# Shaping a minibinder for an Mrr-like domain

A tryptophan on a helix marks this binding site, which also includes a hydrophobic patch and loops bearing lysine and arginine. The target is a restriction system protein with an Mrr-like N-terminal domain, from unclassified Bacillota.

Target sequence, possibly one domain of the protein: MPIPKYQEMMLPLLRYLSDGEKHTTKELYCYLSIFFNLTEEEVKQKMLNRNHGIFYDRLGWAKLYLQKAKLIESVARSTLKITSRGKEVLEDINLSELSPSFLVQFPEFELFLRKATR

Starting minibinder, 67 residues: QKKLTKEEVAKRLRYVFEEDRDAIFELAEDVVEYGSEELQEIVDIHIYLQGQGDDEKIKKLLEELEQ

Here is the predicted structure of the unmutated complex.
Amino acid sequence: MPIPKYQEMMLPLLRYLSDGEKHTTKELYCYLSIFFNLTEEEVKQKMLNRNHGIFYDRLGWAKLYLQKAKLIESVARSTLKITSRGKEVLEDINLSELSPSFLVQFPEFELFLRKATR
Amino acid sequence: QKKLTKEEVAKRLRYVFEEDRDAIFELAEDVVEYGSEELQEIVDIHIYLQGQGDDEKIKKLLEELEQ
């Protein structure tokens, strides 16, 4: 299985947190690797010229986007929880995938992108 | 009380940029626990730029931070 793009990871990640409980980043890595049916080699796959894990990077970016959109929050080191906004997004039964174009409706996410691109 | 300083975060971001891009995620977790909100934002911007592949901007921001 090819390693999923970060856009493909955001909704499954948010759904995993939908029980409202605290979950660790290690739990997320394990869950998503199984969810996407990744082999151990795919999880460890790195870019050719740098020590840069492809799965790690894409999952980290998916997590960052959800955090900056305030759909999830860090409650302690390596520990995440869904927010009320995140639960409201999951109640939209017409969503099949989250994207930056969907997330820019949230002012916190839009502001972060402006800071990062200036 | 254990705090990450700007200098410590800068050194770790330099290491990430030059040696081990995956190390940024450990740094991101450490700044949640031990860093200021300002340092958390700086690390988050670096995660974003790394994902975009914008190494020129990463280098520029690192140089500014190291001042």

All structures and changes in binding here are computed, and none has been checked by measurement. Each candidate is compared with its parent sequence, the best design up to that point. Target residues are identified as such; all others belong to the binder.

## The central helix and flanking loops

What happens with E26->D and I47->V? E26 forms a salt bridge with target R77, while I47 rests against target L64 and hydrogen-bonds through its backbone to target W61. The candidate ranks about the same and is set aside. D26 only grazes the arginine and V47 keeps just the leucine contact, suggesting that both lost interactions are dispensable.

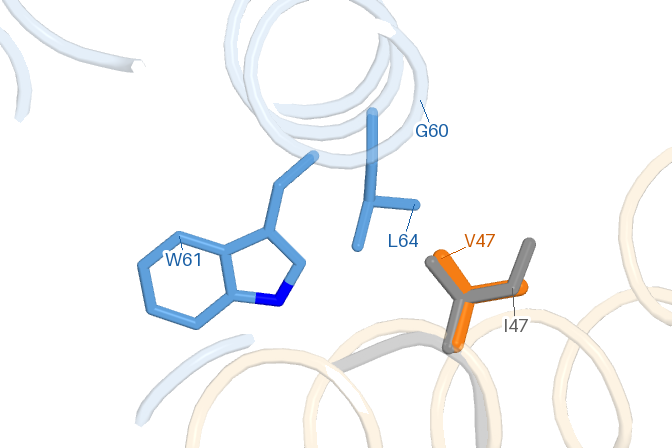
I47->V, with the old side chain gray, the new one orange, and target G60, W61 and L64 blue. The close-ups each come from a single predicted structure, whose polar contacts are dashed; the text goes by what most predictions agree on, which may be fewer bonds.

How do R21->Y and K57->R fare? R21 lies against target H52 and the like-charged target R50; K57 hydrogen-bonds to the target backbone at A116 and R118. Predicted binding is far weaker. Y21 gains a hydrogen bond to target R50, but R57 loses the backbone bonds and sits near target R118, where repulsion may contribute. Y48 also loses its backbone bond to target W61.

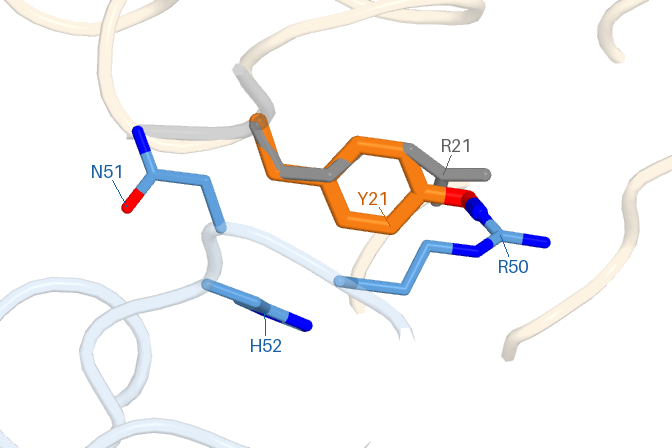
R21->Y beside target R50, N51 and H52.

What if R21->Y comes with E18->D, at a glutamate that just brushes target R50? This candidate ranks worse. D18 has no steady contact, and Y21 keeps target R50 but lets go of target N51 and H52. A looser hold on that loop may be responsible.

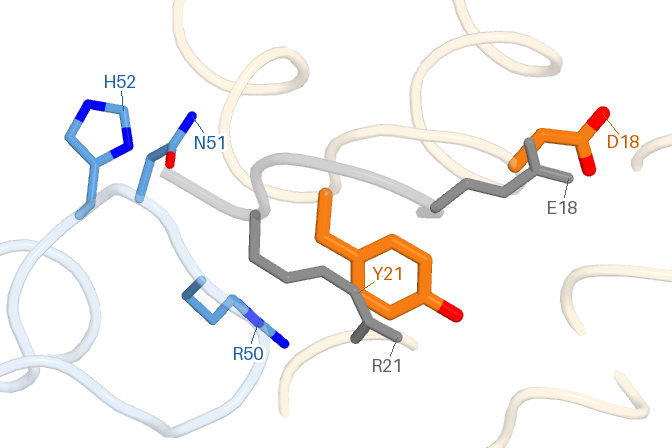
R21->Y and E18->D with target R50, N51 and H52.

What follows from E29->R and Q52->I? E29 forms a salt bridge with target K63 and contacts target R77 and S78, while Q52 leans on target W61. The predicted effect is strongly negative. The complex cannot be modelled reliably, so the new contacts are unknown, but an arginine plausibly suits these positive neighbours poorly.

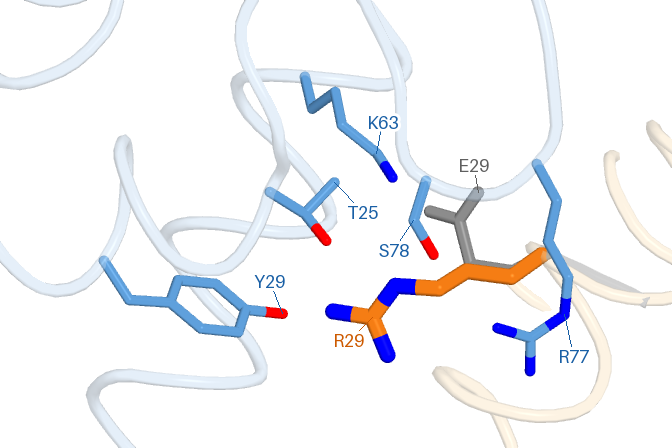
E29->R laid onto the parent's pose, near target K63, R77 and S78.

How does the site respond to V32->F and G51->H? V32 touches target S74, and G51 scarcely reaches target D57 and W61. The candidate ranks better and becomes the parent sequence. F32 spreads across target S74, A76 and R77, while H51 meets target Y6, W61 and Y65. E33 gains a salt bridge to target R77. The added packing probably outweighs the loss of backbone bonds from I47 and Y48 to target W61, though neither ring can be credited alone.

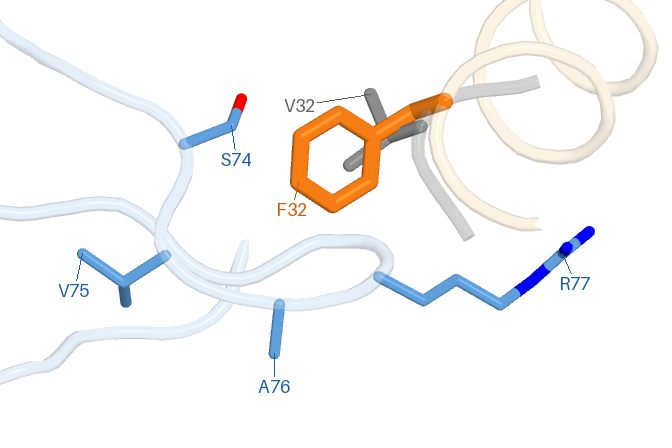
V32->F alongside target S74, V75, A76 and R77.

## The charged rim and the strand

What do D20->S and E26->F do? D20 hydrogen-bonds to target N51, and E26 now only skims target R77. The pair ranks far worse, with no dependable model of the complex. Changing the aspartate might disturb the binder's loop, but the contacts offer no firm explanation.

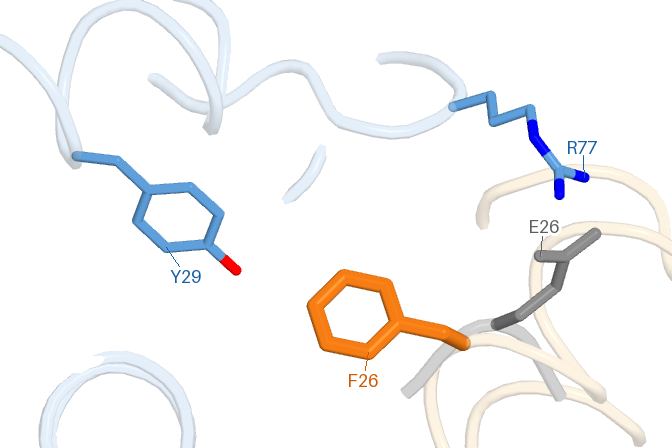
E26->F laid onto the parent's pose, with target Y29 and R77.

What about E33->K with E41->P? E33 pairs with target R77, while E41 pairs with target K68 and K115 and touches target F112. Predicted binding is much weaker, and the binder's placement is uncertain. Both mutations remove an acid facing positive residues, and proline may also distort the binder's third helix.

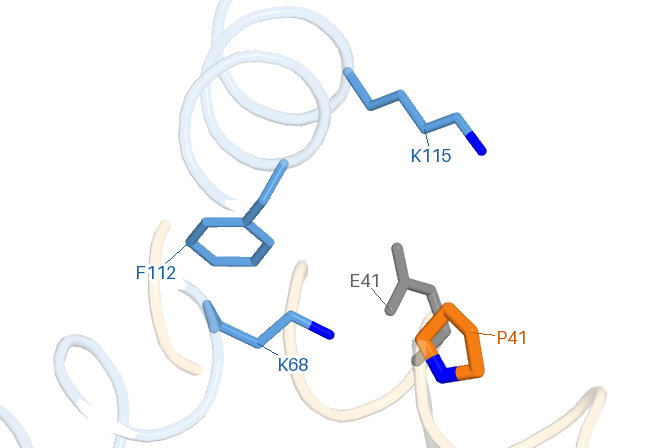
E41->P near target K68, F112 and K115.

Where do E29->Q and F32->Q lead? E29 engages target K63, R77 and S78, and F32 covers target S74, A76 and R77. The predicted effect is large and negative. Q29 hydrogen-bonds to target S78 and Q32 to target S74, but these bonds seem a poor exchange for a salt bridge and broad packing.

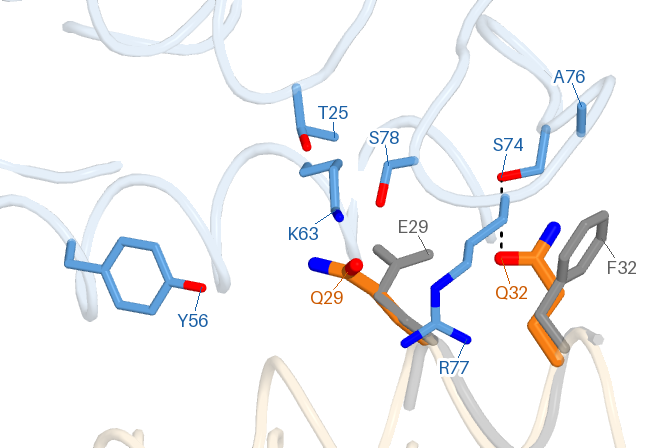
E29->Q and F32->Q among target K63, S74, A76, R77 and S78.

How do F32->V and H51->N compare with the parent sequence? F32 lies along the target strand, and H51 sits among target Y6, W61 and Y65. The candidate ranks worse. V32 hardly reaches target S74, while binder N51 touches target W61 and hydrogen-bonds to target Y65. E33 loses its salt bridge too. The smaller side chains probably bury less surface than the rings.

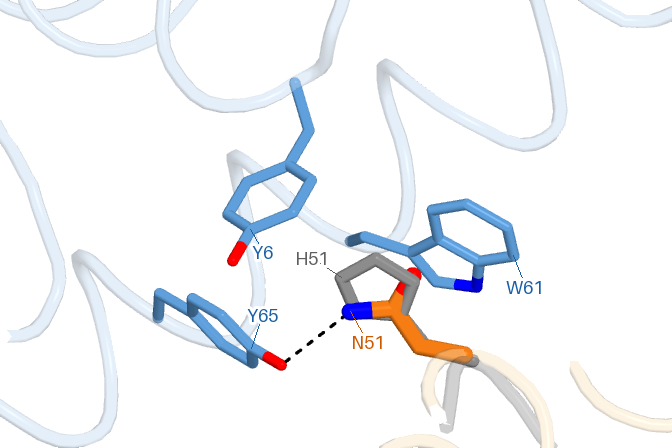
H51->N with target Y6, W61 and Y65.

What comes of E33->W and E41->K, which replace the acids paired with target R77 and with target K68 and K115? The result ranks far worse. W33 settles against target S74 and A76, but K41 finds no lasting partner, and E29 loses its bridge to target K63. Lost charge pairs and repulsion between lysines are likely causes.

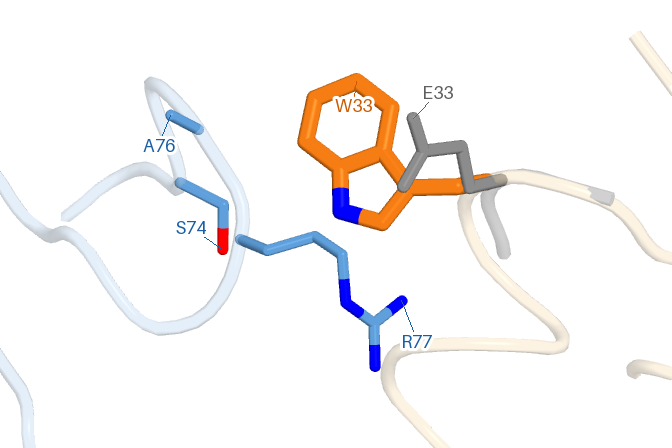
E33->W near target S74, A76 and R77, with the old binder laid onto the new pose.

## The hydrophobic patch and its surroundings

What is the effect of R21->E and I45->L? R21 touches target H52 close to target R50, and I45 rests on target F112 and A116. Predicted binding is weaker, even though E21 forms a salt bridge with target R50 and L45 adds target K115. The cost may lie elsewhere: D20 and D22 lose hydrogen bonds to target N51 and G53, and Y48 leaves target T117.

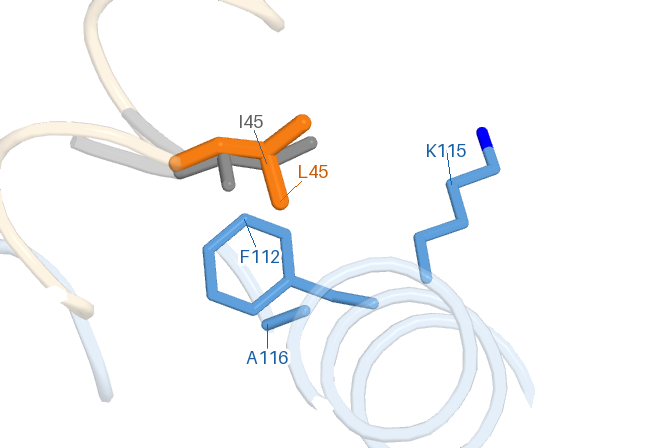
I45->L beside target F112, K115 and A116.

How does E33->W do alongside I47->Y? E33 pairs with target R77, and I47 touches target L64. The predicted effect is negative. W33 covers target V75, A76 and R77, while Y47 lies against target G60, W61 and L64 and bonds to the target backbone. However, F32 loses target A76 and R77, suggesting that the new tryptophan competes with its neighbour for the same surface.

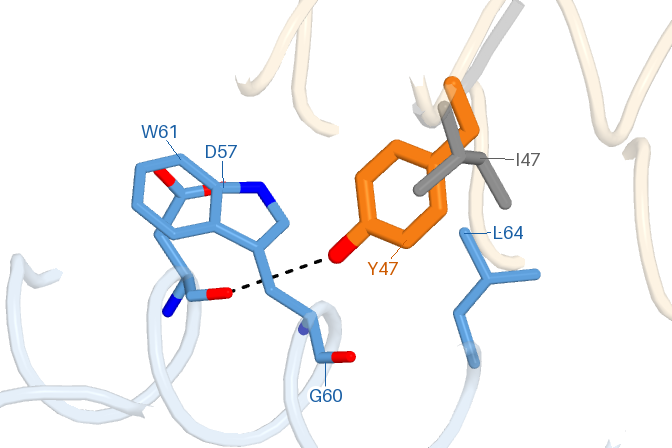
I47->Y with target D57, G60, W61 and L64.

What changes with I47->E and D55->T? I47 contacts target L64, whereas D55 has no steady partner on the target. Predicted binding is stronger, and both mutations enter the parent sequence. E47 keeps the leucine contact, T55 stays off the interface, and R21 gains a salt bridge with target D57. An acid may suit this largely positive site, but the contacts do not clearly explain the gain.

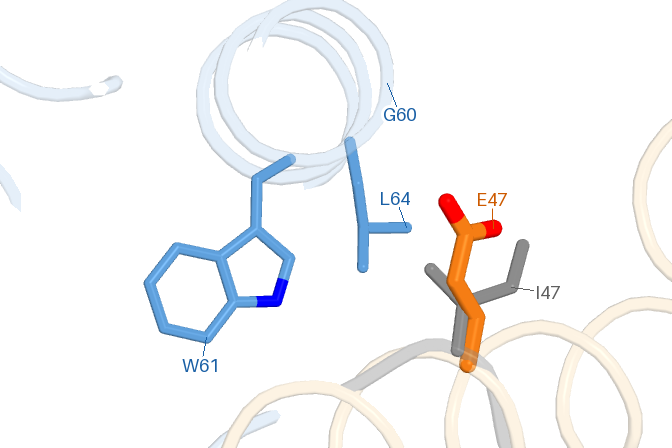
I47->E next to target G60, W61 and L64.

## The arginine-bearing loops

What happens when R21->Y accompanies F25->Y? R21 now touches target R50 and H52 and pairs with target D57, while F25 rests against target Y56. The candidate ranks better, and both mutations are carried forward. Y21 lies against target R50 and H52 and makes a backbone bond with target N51; Y25 bonds to the backbone of target Y56. D20 regains target N51, and D22 regains target K46 and G53. Better engagement of this loop may explain the result. Since R21->Y also appears in two poorer candidates, its value seems to depend on the surrounding sequence.

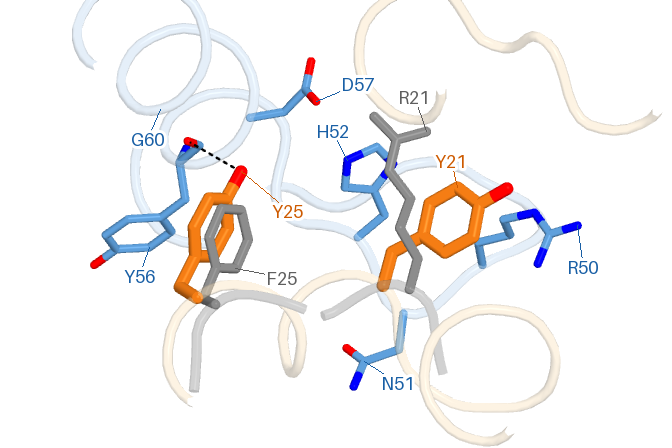
R21->Y and F25->Y with target R50, N51, H52, Y56 and D57.

Do E26->D and E33->M shift the ranking? E26 has only glancing contact with target R77, while E33 lies against it and forms a salt bridge. Predicted binding is essentially unchanged, so the parent sequence stays. D26 remains marginal and M33 keeps the packing, which suggests that charge is not essential at position 33.

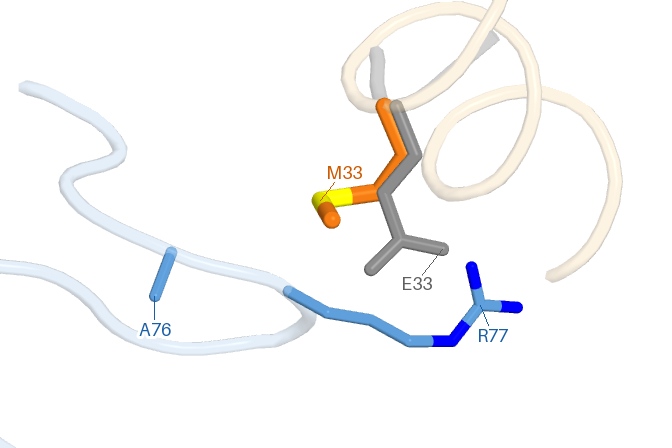
E33->M beside target A76 and R77.

How do F17->Q and E29->H turn out? The backbone of F17 bonds to target R50; E29 contacts target R77 and S78, bonding to the serine's backbone. The candidate ranks far worse and is dropped. Q17 only brushes target R50, H29 keeps just target R77, and Y21 and D22 lose contacts as well. The binder appears to loosen at both loops together.

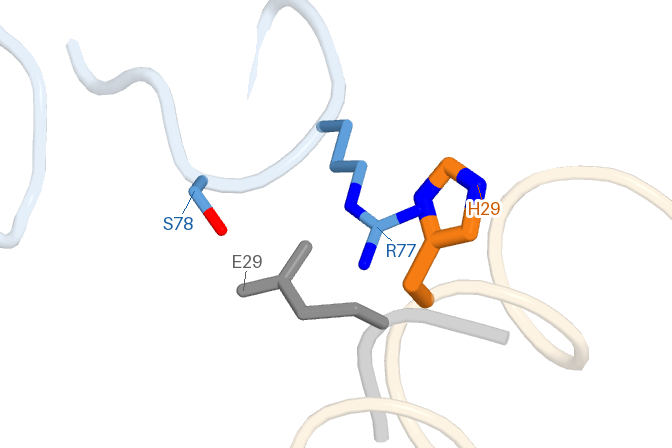
E29->H near target R77 and S78.

## The whole interface

The best design carries R21->Y, F25->Y, V32->F, I47->E, G51->H and D55->T. It ranks far better than the start, and its interface is predicted with confidence.

Final sequence: QKKLTKEEVAKRLRYVFEEDYDAIYELAEDVFEYGSEELQEIVDIHEYLQHQGDTEKIKKLLEELEQ

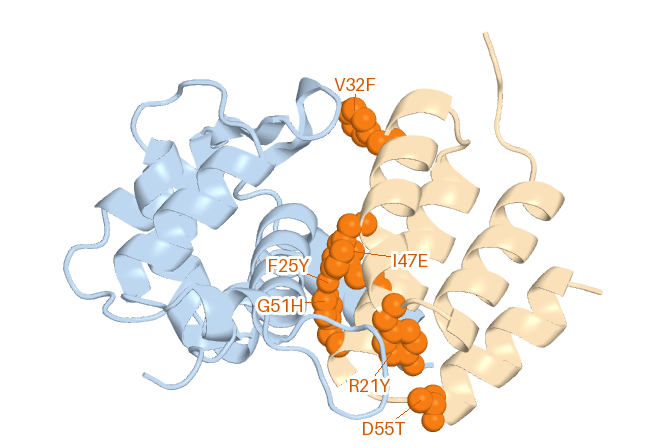
The final complex, with the target pale blue, the binder pale orange, and side chains that differ from the start as orange spheres.

The predictions favor rings at binder positions 32 and 51: phenylalanine against the target strand and histidine against target W61. In the final background they also favor tyrosines at 21 and 25, facing target R50, H52 and Y56. Each preference rests on paired mutations. I45 and Y48 supply hydrophobic surface against target F112 and A116, although Y48 is never varied.

Around this core, the models favor acids facing the target's positive residues, especially E29 near target R77 and E41 near target K115. Every candidate that replaces either ranks far worse, always with a second mutation present. The untested D22, D30 and D44 add salt bridges, and K57 holds the backbone at the target's C-terminal end.

The predictions argue against positive charge at 29 or 41, proline within the third helix, smaller side chains at 32, and tryptophan at 33. They favor new contacts that leave the main charge pairs and neighbouring packing in place.